# Fitting a minibinder to DNA recombination-mediator protein A

The target is DNA recombination-mediator protein A, or possibly one domain of it. Its site combines a largely hydrophobic surface of helices with a strand whose backbone is open to hydrogen bonding.

Target sequence: MSQSIDLINNIDTLAQELATIQQTGSKRIAMLGSRHVPITHQNLIEMMTYALVLAGNRIITSGATGINSAAIKGAMRADPNALTVILPQSLERQPLESRQQLEQVMHLVENPSNDGLSLAEASYLCNKEIISRCQQLICFAYHDSRTLLQTCRDAEEQRKVVTLFYFD

Starting minibinder, 83 residues: DFEDEFAELFDIDKDSDQFKKLKAILIAFLALTSLAADANVFVVYDDKDDQFSFVKRPGNAKIDLKADDVEKAQKKLEELAKQ

Structure prediction before any mutation:
Amino acid sequence: MSQSIDLINNIDTLAQELATIQQTGSKRIAMLGSRHVPITHQNLIEMMTYALVLAGNRIITSGATGINSAAIKGAMRADPNALTVILPQSLERQPLESRQQLEQVMHLVENPSNDGLSLAEASYLCNKEIISRCQQLICFAYHDSRTLLQTCRDAEEQRKVVTLFYFD
Amino acid sequence: DFEDEFAELFDIDKDSDQFKKLKAILIAFLALTSLAADANVFVVYDDKDDQFSFVKRPGNAKIDLKADDVEKAQKKLEELAKQ
């Protein structure tokens, strides 16, 4: 992307581009991705999500670390009311550091009836709930992300718009 | 101010080459997300070489992606390069 550095000469143009991207009104966008992600990439996703909410979109994500946590931070920068976080289980089942962030979320949906399931089973059900509520899924998947790739296929089968960024 | 917050989050100077590169990547993500609303485009980003590549949707068969949607994304990036 060395040549592409010259593509971005004016951040005010970026704001206009973001407004143009939203051509049909606000969208419900699901943001999902891998847990173990370099901080530089997490910062980019935070700013991307910030831009998406400024453009009038609503964000749906889950409470995992990594990409989901970055999406939460980005949405919270713009408008906490535009963010919904759906947990696979109860908030008490989340790691302590995640609970501190999640307690600040205005629209938090817990699934305590799934506390008896394995995290893998609960996360699968949670992902299905998240994609059912969205019009578009944006997924950031690092290598060996079979669960995320399956979620993308499920969303395609439900005729959602799917944008998959795959990091090899 | 979005750019100020962007630069602050990365702890870099807004005039730096690194900031310009990060902005380019952000704009590319946003533009591809918008264009993918008309097509399912599988985007591969190589962060080591700062390269974007477009891949047809994953699947067993070669899916005839809307080639003009991929070309729209490339043309958009090229137009931004002329500014």
């Amino acid at each position: 992307m060395s040549q592409s550095i010259d593509l971005i000469n004016n951040i005010d143009t970026l704001a206009q581009e973001l407004a143009t991207i939203q051509q049909t009104g606000s969208k419900r966008i699901a943001m999902l991705g891998s847990r173990h992600v370099p901080i530089t990439h997490q910062n980019l996703i935070e700013m991307m999500t910030y831009a998406l909410v400024l453009a009038g979109n609503r964000i749906i994500t889950s409470g995992a670390t990594g990409i989901n946590s970055a999406a939460i931070k980005g949405a919270m920068r713009a408008d906490p009311n535009a963010l919904t976080v759906i947990l696979p289980q109860s908030l008490e089942r989340q790691p302590l550091e995640s609970r501190q962030q999640l307690e600040q979320v205005m629209h938090l949906v817990e699934n305590p009836s799934n506390d008896g399931l394995s995290l893998a089973e609960a996360s699968y059900l949670c992902n299905k709930e998240i994609i059912s509520r969205c019009q578009q899924l944006i997924c950031f998947a690092y290598h060996d992300s079979r669960t995320l790739l399956q979620t993308c296929r499920d969303a395609e089968e439900q005729r959602k718009v799917v944008t998959l960024f795959y990091f090899d | 101010d979005f750019e100020d917050e962007f630069a602050e989050l990365f702890d870099i100077d807004k005039d730096s080459d690194q900031f310009k590169k990060l902005k380019a990547i952000l704009i590319a993500f946003l533009a591809l997300t918008s264009l993918a609303a008309d097509a399912n485009v599988f985007v591969v980003y190589d962060d080591k070489d700062d390269q974007f590549s477009f891949v047809k949707r994953p699947g067993n068969a070669k899916i005839d992606l809307k080639a003009d949607d991929v070309e729209k994304a490339q043309k958009k990036l090229e137009e931004l390069a002329k500014q």

However believable they look, all structures and binding effects here are computed, not measured.

The binder's first two helices lie against the target's L44, M47 and M48, while its first strand pairs with the target's L164 and Y166. Each candidate adds edits to the baseline, the best design so far. Edits always refer to the binder.

## The second helix and its surroundings

What do K21R, T33V and V43I do together?

Result: Computed binding holds level, and the baseline stays. The pose shifts, but V33 keeps threonine's contacts with target M48, I138 and Q136, adding target F165. I43 preserves the strand pairing, and R21 loses a faint touch on target I5. Binder F29 leaves target F140, perhaps offsetting the gain.

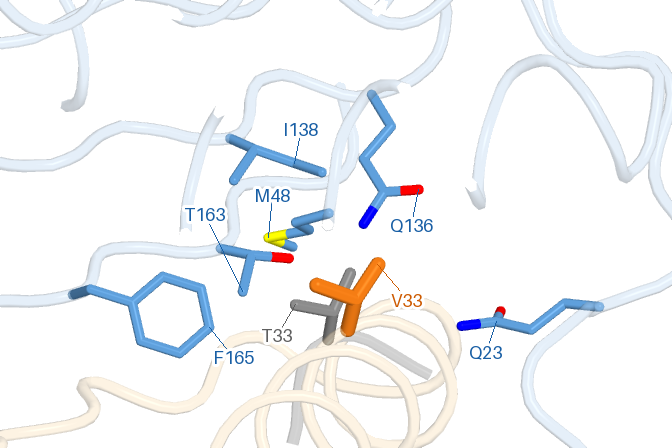
T33V near target M48, Q136, I138 and F165, with the old side chain gray, the new one orange and target residues blue. Only one of the repeated predictions is pictured each time, with dashes for its possible hydrogen bonds; the text follows the consensus of the predictions, so the two can differ.

How does the binder respond to E3M and K20I?

Result: Computed binding goes down sharply. Neither original helix residue holds a lasting target contact, and the candidate cannot be placed reliably, so contacts leave the drop unexplained.

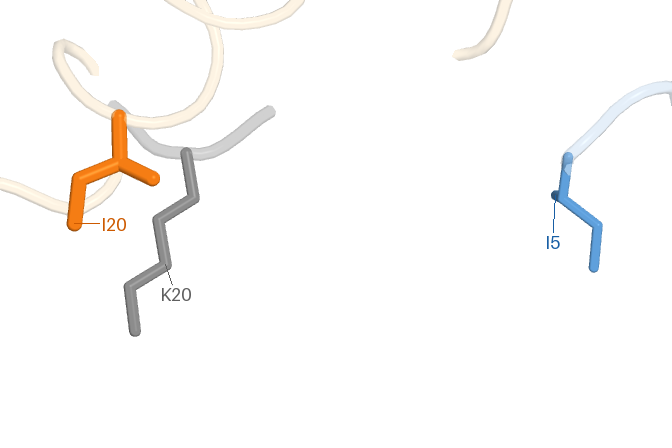
K20I beside target I5.

What about E3Q in the first helix with A81G in the third?

Result: Predicted binding is essentially unchanged. Position 3 stays free of the target, and glycine gives up alanine's brush with target L7. A shifted pose brings binder N40 to target E156 and V162, and binder V41 to the latter's backbone, without net benefit.

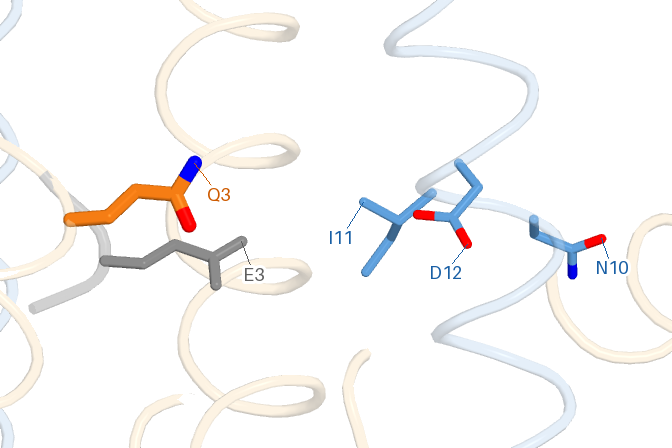
E3Q near target N10, I11 and D12.

## The helical face and the neighboring strand

Where do F2Y, E5M and T33N lead?

Result: This candidate is predicted to bind far more weakly, with no dependable pose. In the baseline, F2 nestles among target L14, M47, Y50 and A51, E5 forms a salt bridge with target R77, and T33 meets target M48 and I138. Removing that charge or adding polarity to hydrophobic patches could each be responsible.

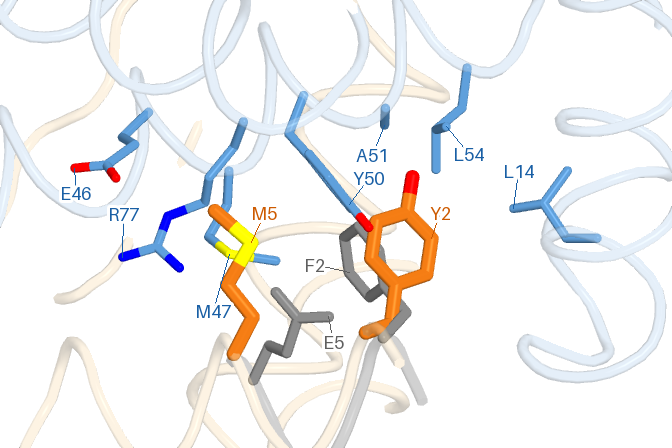
F2Y and E5M with target M47, Y50, A51 and R77.

What follows from E3M, A36L and V43L?

Result: Computed binding falls steeply, and the binder's position becomes uncertain. A36 normally rests on target T163, and V43 on target F165 within the strand pairing. Leucines may fit these spots poorly, though E3M cannot be cleared of blame.

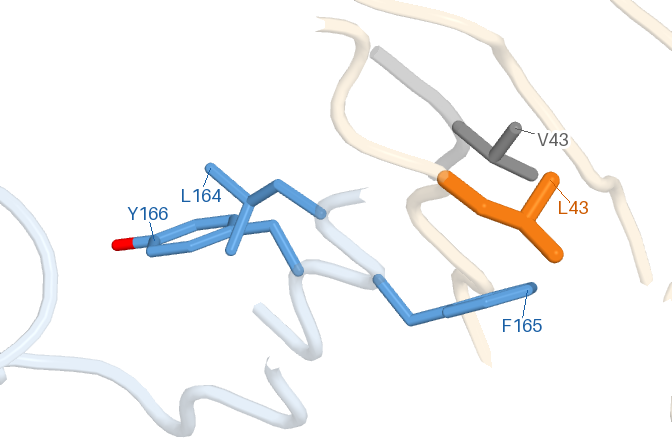
V43L overlaid on the baseline pose, beside target L164, F165 and Y166.

Do S34A and L77Q make a difference?

Result: The candidate is predicted to bind about as tightly as the baseline. Alanine grazes target I21 just as serine does, and position 77, in the third helix, has no steady partner either way. The pose moves, bringing binder L65 against target Y166.

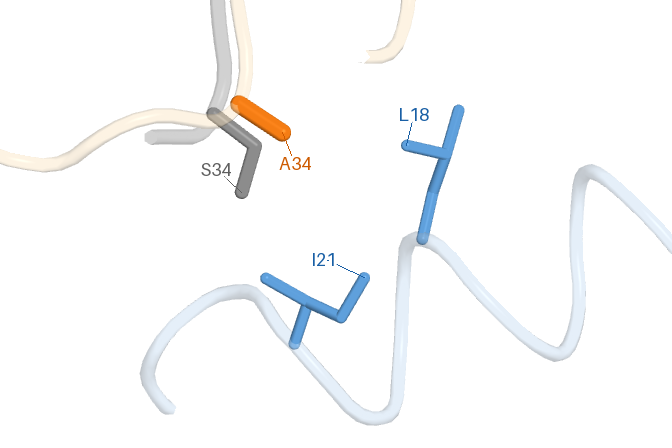
S34A next to target L18 and I21.

How do F6Y and L80V fare?

Result: Computed binding goes down a long way, leaving no trustworthy pose. Baseline F6 presses against target L44 and M47, whereas L80 only skims target E17. Burying tyrosine's hydroxyl in a greasy patch is a plausible cost, but the edits are not separated.

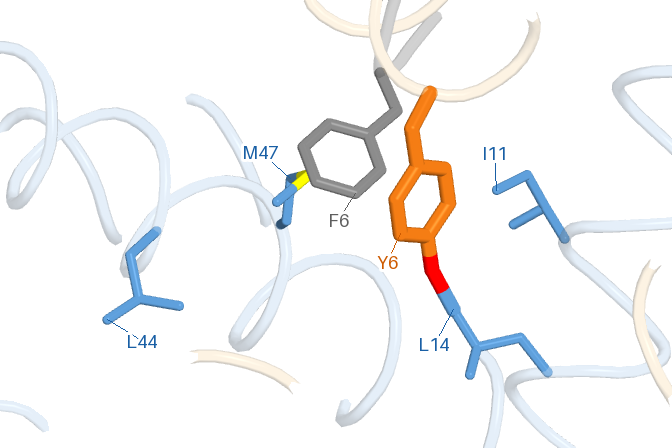
F6Y among target I11, L14, L44 and M47.

What happens with E3R and L26N?

Result: Much weaker binding is predicted, and no clear complex emerges. E3 has no stable contact to lose, but L26, in the second helix, covers target M47 and M48. Polar asparagine probably makes a poor partner for those methionines.

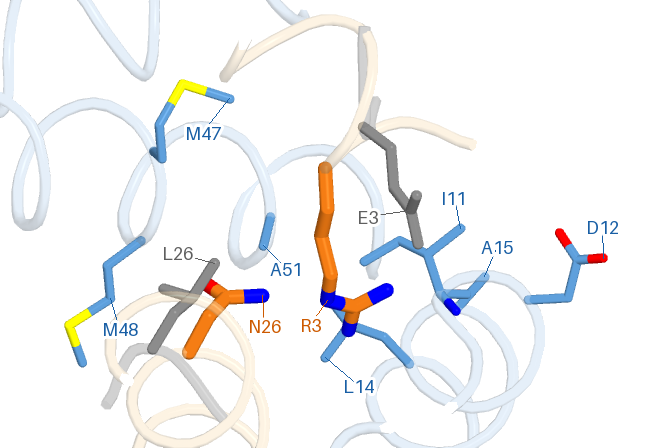
L26N and E3R overlaid on the baseline pose, near target I11, L14, M47 and M48.

## Where helices meet the sheet

What is the effect of T33I, F42K and V44I?

Result: Computed binding goes up, and this candidate becomes the baseline. I33 retains the packing against target M48 and I138 and the backbone hydrogen bond to target Q136. Where F42 lay on target L164 and Y166, K42 meets target V162 and forms a salt bridge with target E156. I44 takes over the vacated patch, which valine hardly reached.

The pose also shifts, extending binder V43's pairing to target V162 while binder F6, F10 and L22 lose some helical contacts. Matched charges and fuller hydrophobic side chains may both help, but no single edit can claim the gain.

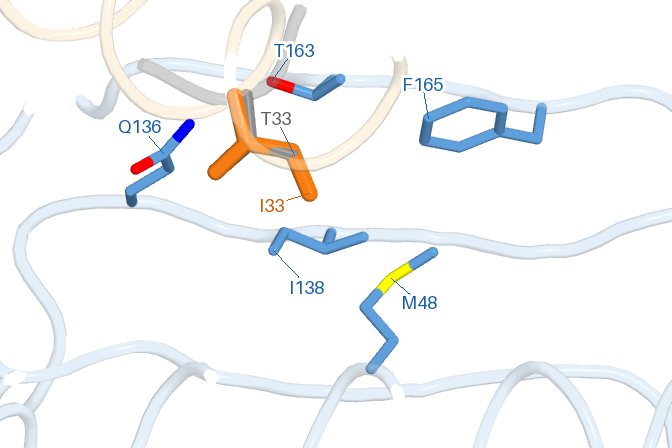
T33I with target M48, Q136, I138 and F165.

On this baseline, what comes of E3R, L30M and K62R?

Result: The candidate is predicted to bind more weakly. M30 keeps leucine's contacts with target L18, A51 and L52 and adds target Q22, while binder D38 gains a salt bridge to target K27. Position 3 remains marginal and loop position 62 unengaged. These contacts do not explain the decline, though methionine's flexibility might carry a cost.

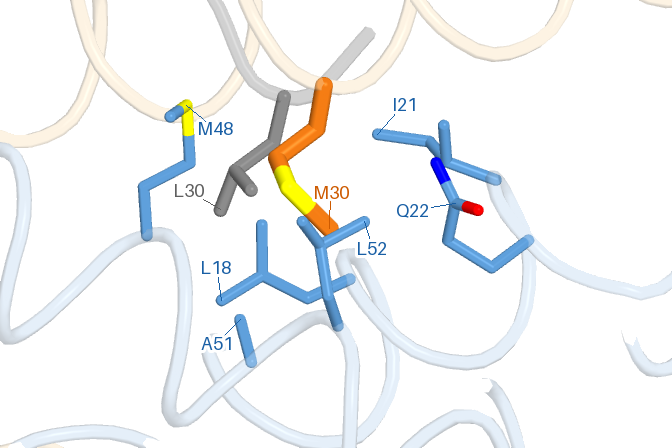
L30M among target L18, Q22, A51 and L52.

How does F6E combine with the reversal I44V?

Result: Computed binding drops heavily. V44 still reaches target L164 and Y166, but E6 loses phenylalanine's contact with target M47. As the pose shifts, binder F2 also comes away from target M47, Y50 and A51. That points to the charge at position 6 as the likelier cause.

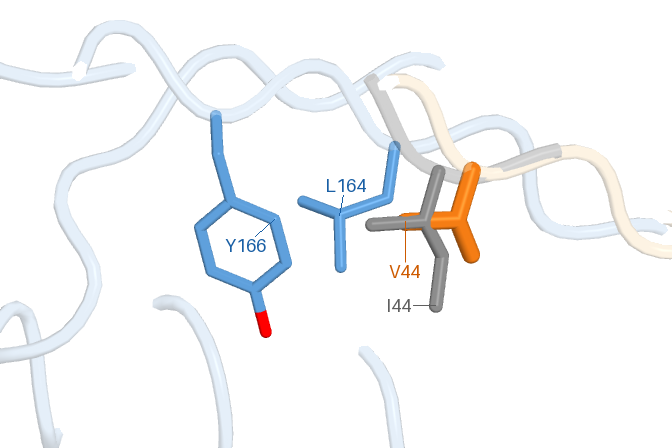
I44V beside target L164 and Y166.

What do I25M and F29V change in the second helix?

Result: Computed binding stays about where it is, and the edits are not kept. M25 turns a glancing contact with target L44 into real packing, while the smaller V29 keeps target F165 but loses target M48. These and other exchanges, including a new salt bridge from binder R57 to target E156, may cancel out.

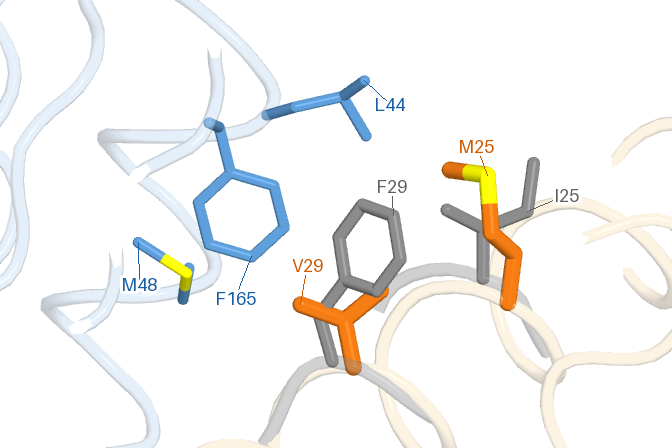
F29V and I25M with target L44, M48 and F165.

## Helix contacts, strand and loops

Where do F2M, E5P and V41S take the design?

Result: It is predicted to bind much more weakly, without a reliable pose. The edits remove F2's ring from the patch around target M47 and Y50, and E5's charge from target R77. Proline may also disturb the helix. V41 has only slight contact with target V161 and V162 to lose.

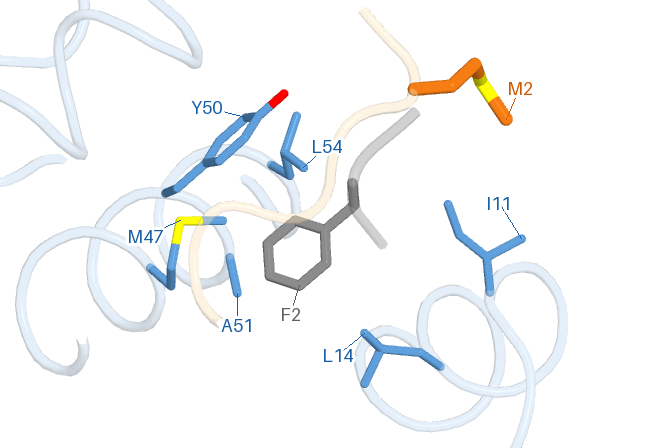
F2M overlaid on the baseline pose, near target L14, M47, Y50 and A51.

What happens when L30H, R57Y and E78P arrive together?

Result: Computed binding goes down substantially. In a shifted pose, H30 keeps target L18 and L52 but loses target A51. Y57 removes a like-charge encounter with target R159 without finding a partner. Position 78 stays off the target, yet proline could disrupt the third helix, and polar histidine may suit its pocket poorly.

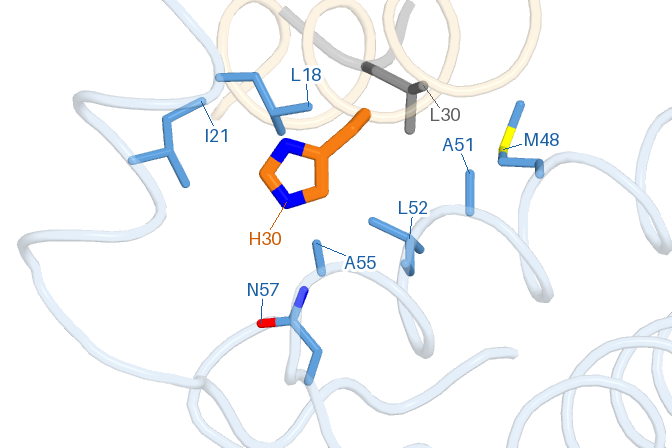
L30H among target L18, M48, A51 and L52.

How does V43I fare alongside D47G?

Result: This candidate is predicted to bind more tightly and becomes the baseline. I43 keeps valine's backbone hydrogen bonds to target V162 and L164. In the loop, G47 keeps the backbone bond to target Y166 but gives up aspartate's packing on target F167.

Elsewhere, binder F6 and L22 regain target L44 as binder L26 leaves it, and binder F10 regains target T40. Glycine may let the loop relax so that strand and helices both seat well. V43I appeared earlier without a net gain, but neither edit is tested alone.

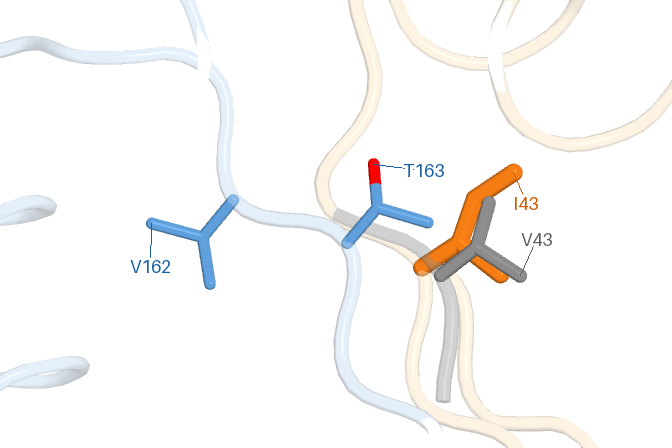
V43I beside target V162 and T163.

## The whole interface

That last candidate is the best overall. It carries T33I, F42K, V43I, V44I and D47G, and is predicted to bind more tightly than the start.

Final sequence: DFEDEFAELFDIDKDSDQFKKLKAILIAFLALISLAADANVKIIYDGKDDQFSFVKRPGNAKIDLKADDVEKAQKKLEELAKQ

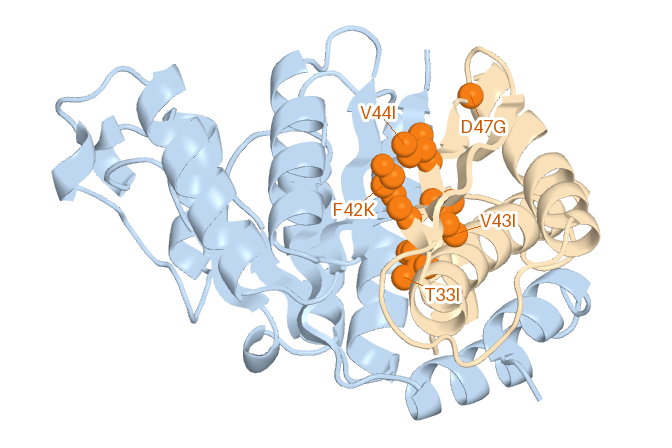
The final complex, with the target pale blue, the binder pale orange and side chains that differ from the start as orange spheres.

Against the target's helices, the predictions favor hydrophobic binder residues: phenylalanines at 2, 6 and 10, and leucines at 9, 26 and 30. They also favor keeping glutamate at 5 beside target R77, and placing isoleucine at 33 against target M48 and I138.

Along the strand, the favored combination preserves backbone pairing with target V162, L164 and Y166. It has lysine at binder position 42 facing target E156, isoleucines at 43 and 44, and glycine at 47.

Because edits come in groups, the warnings are inferences: avoid added polarity or charge at binder positions 6, 26 and 30, prolines in the helices, and replacing F2 and E5 together.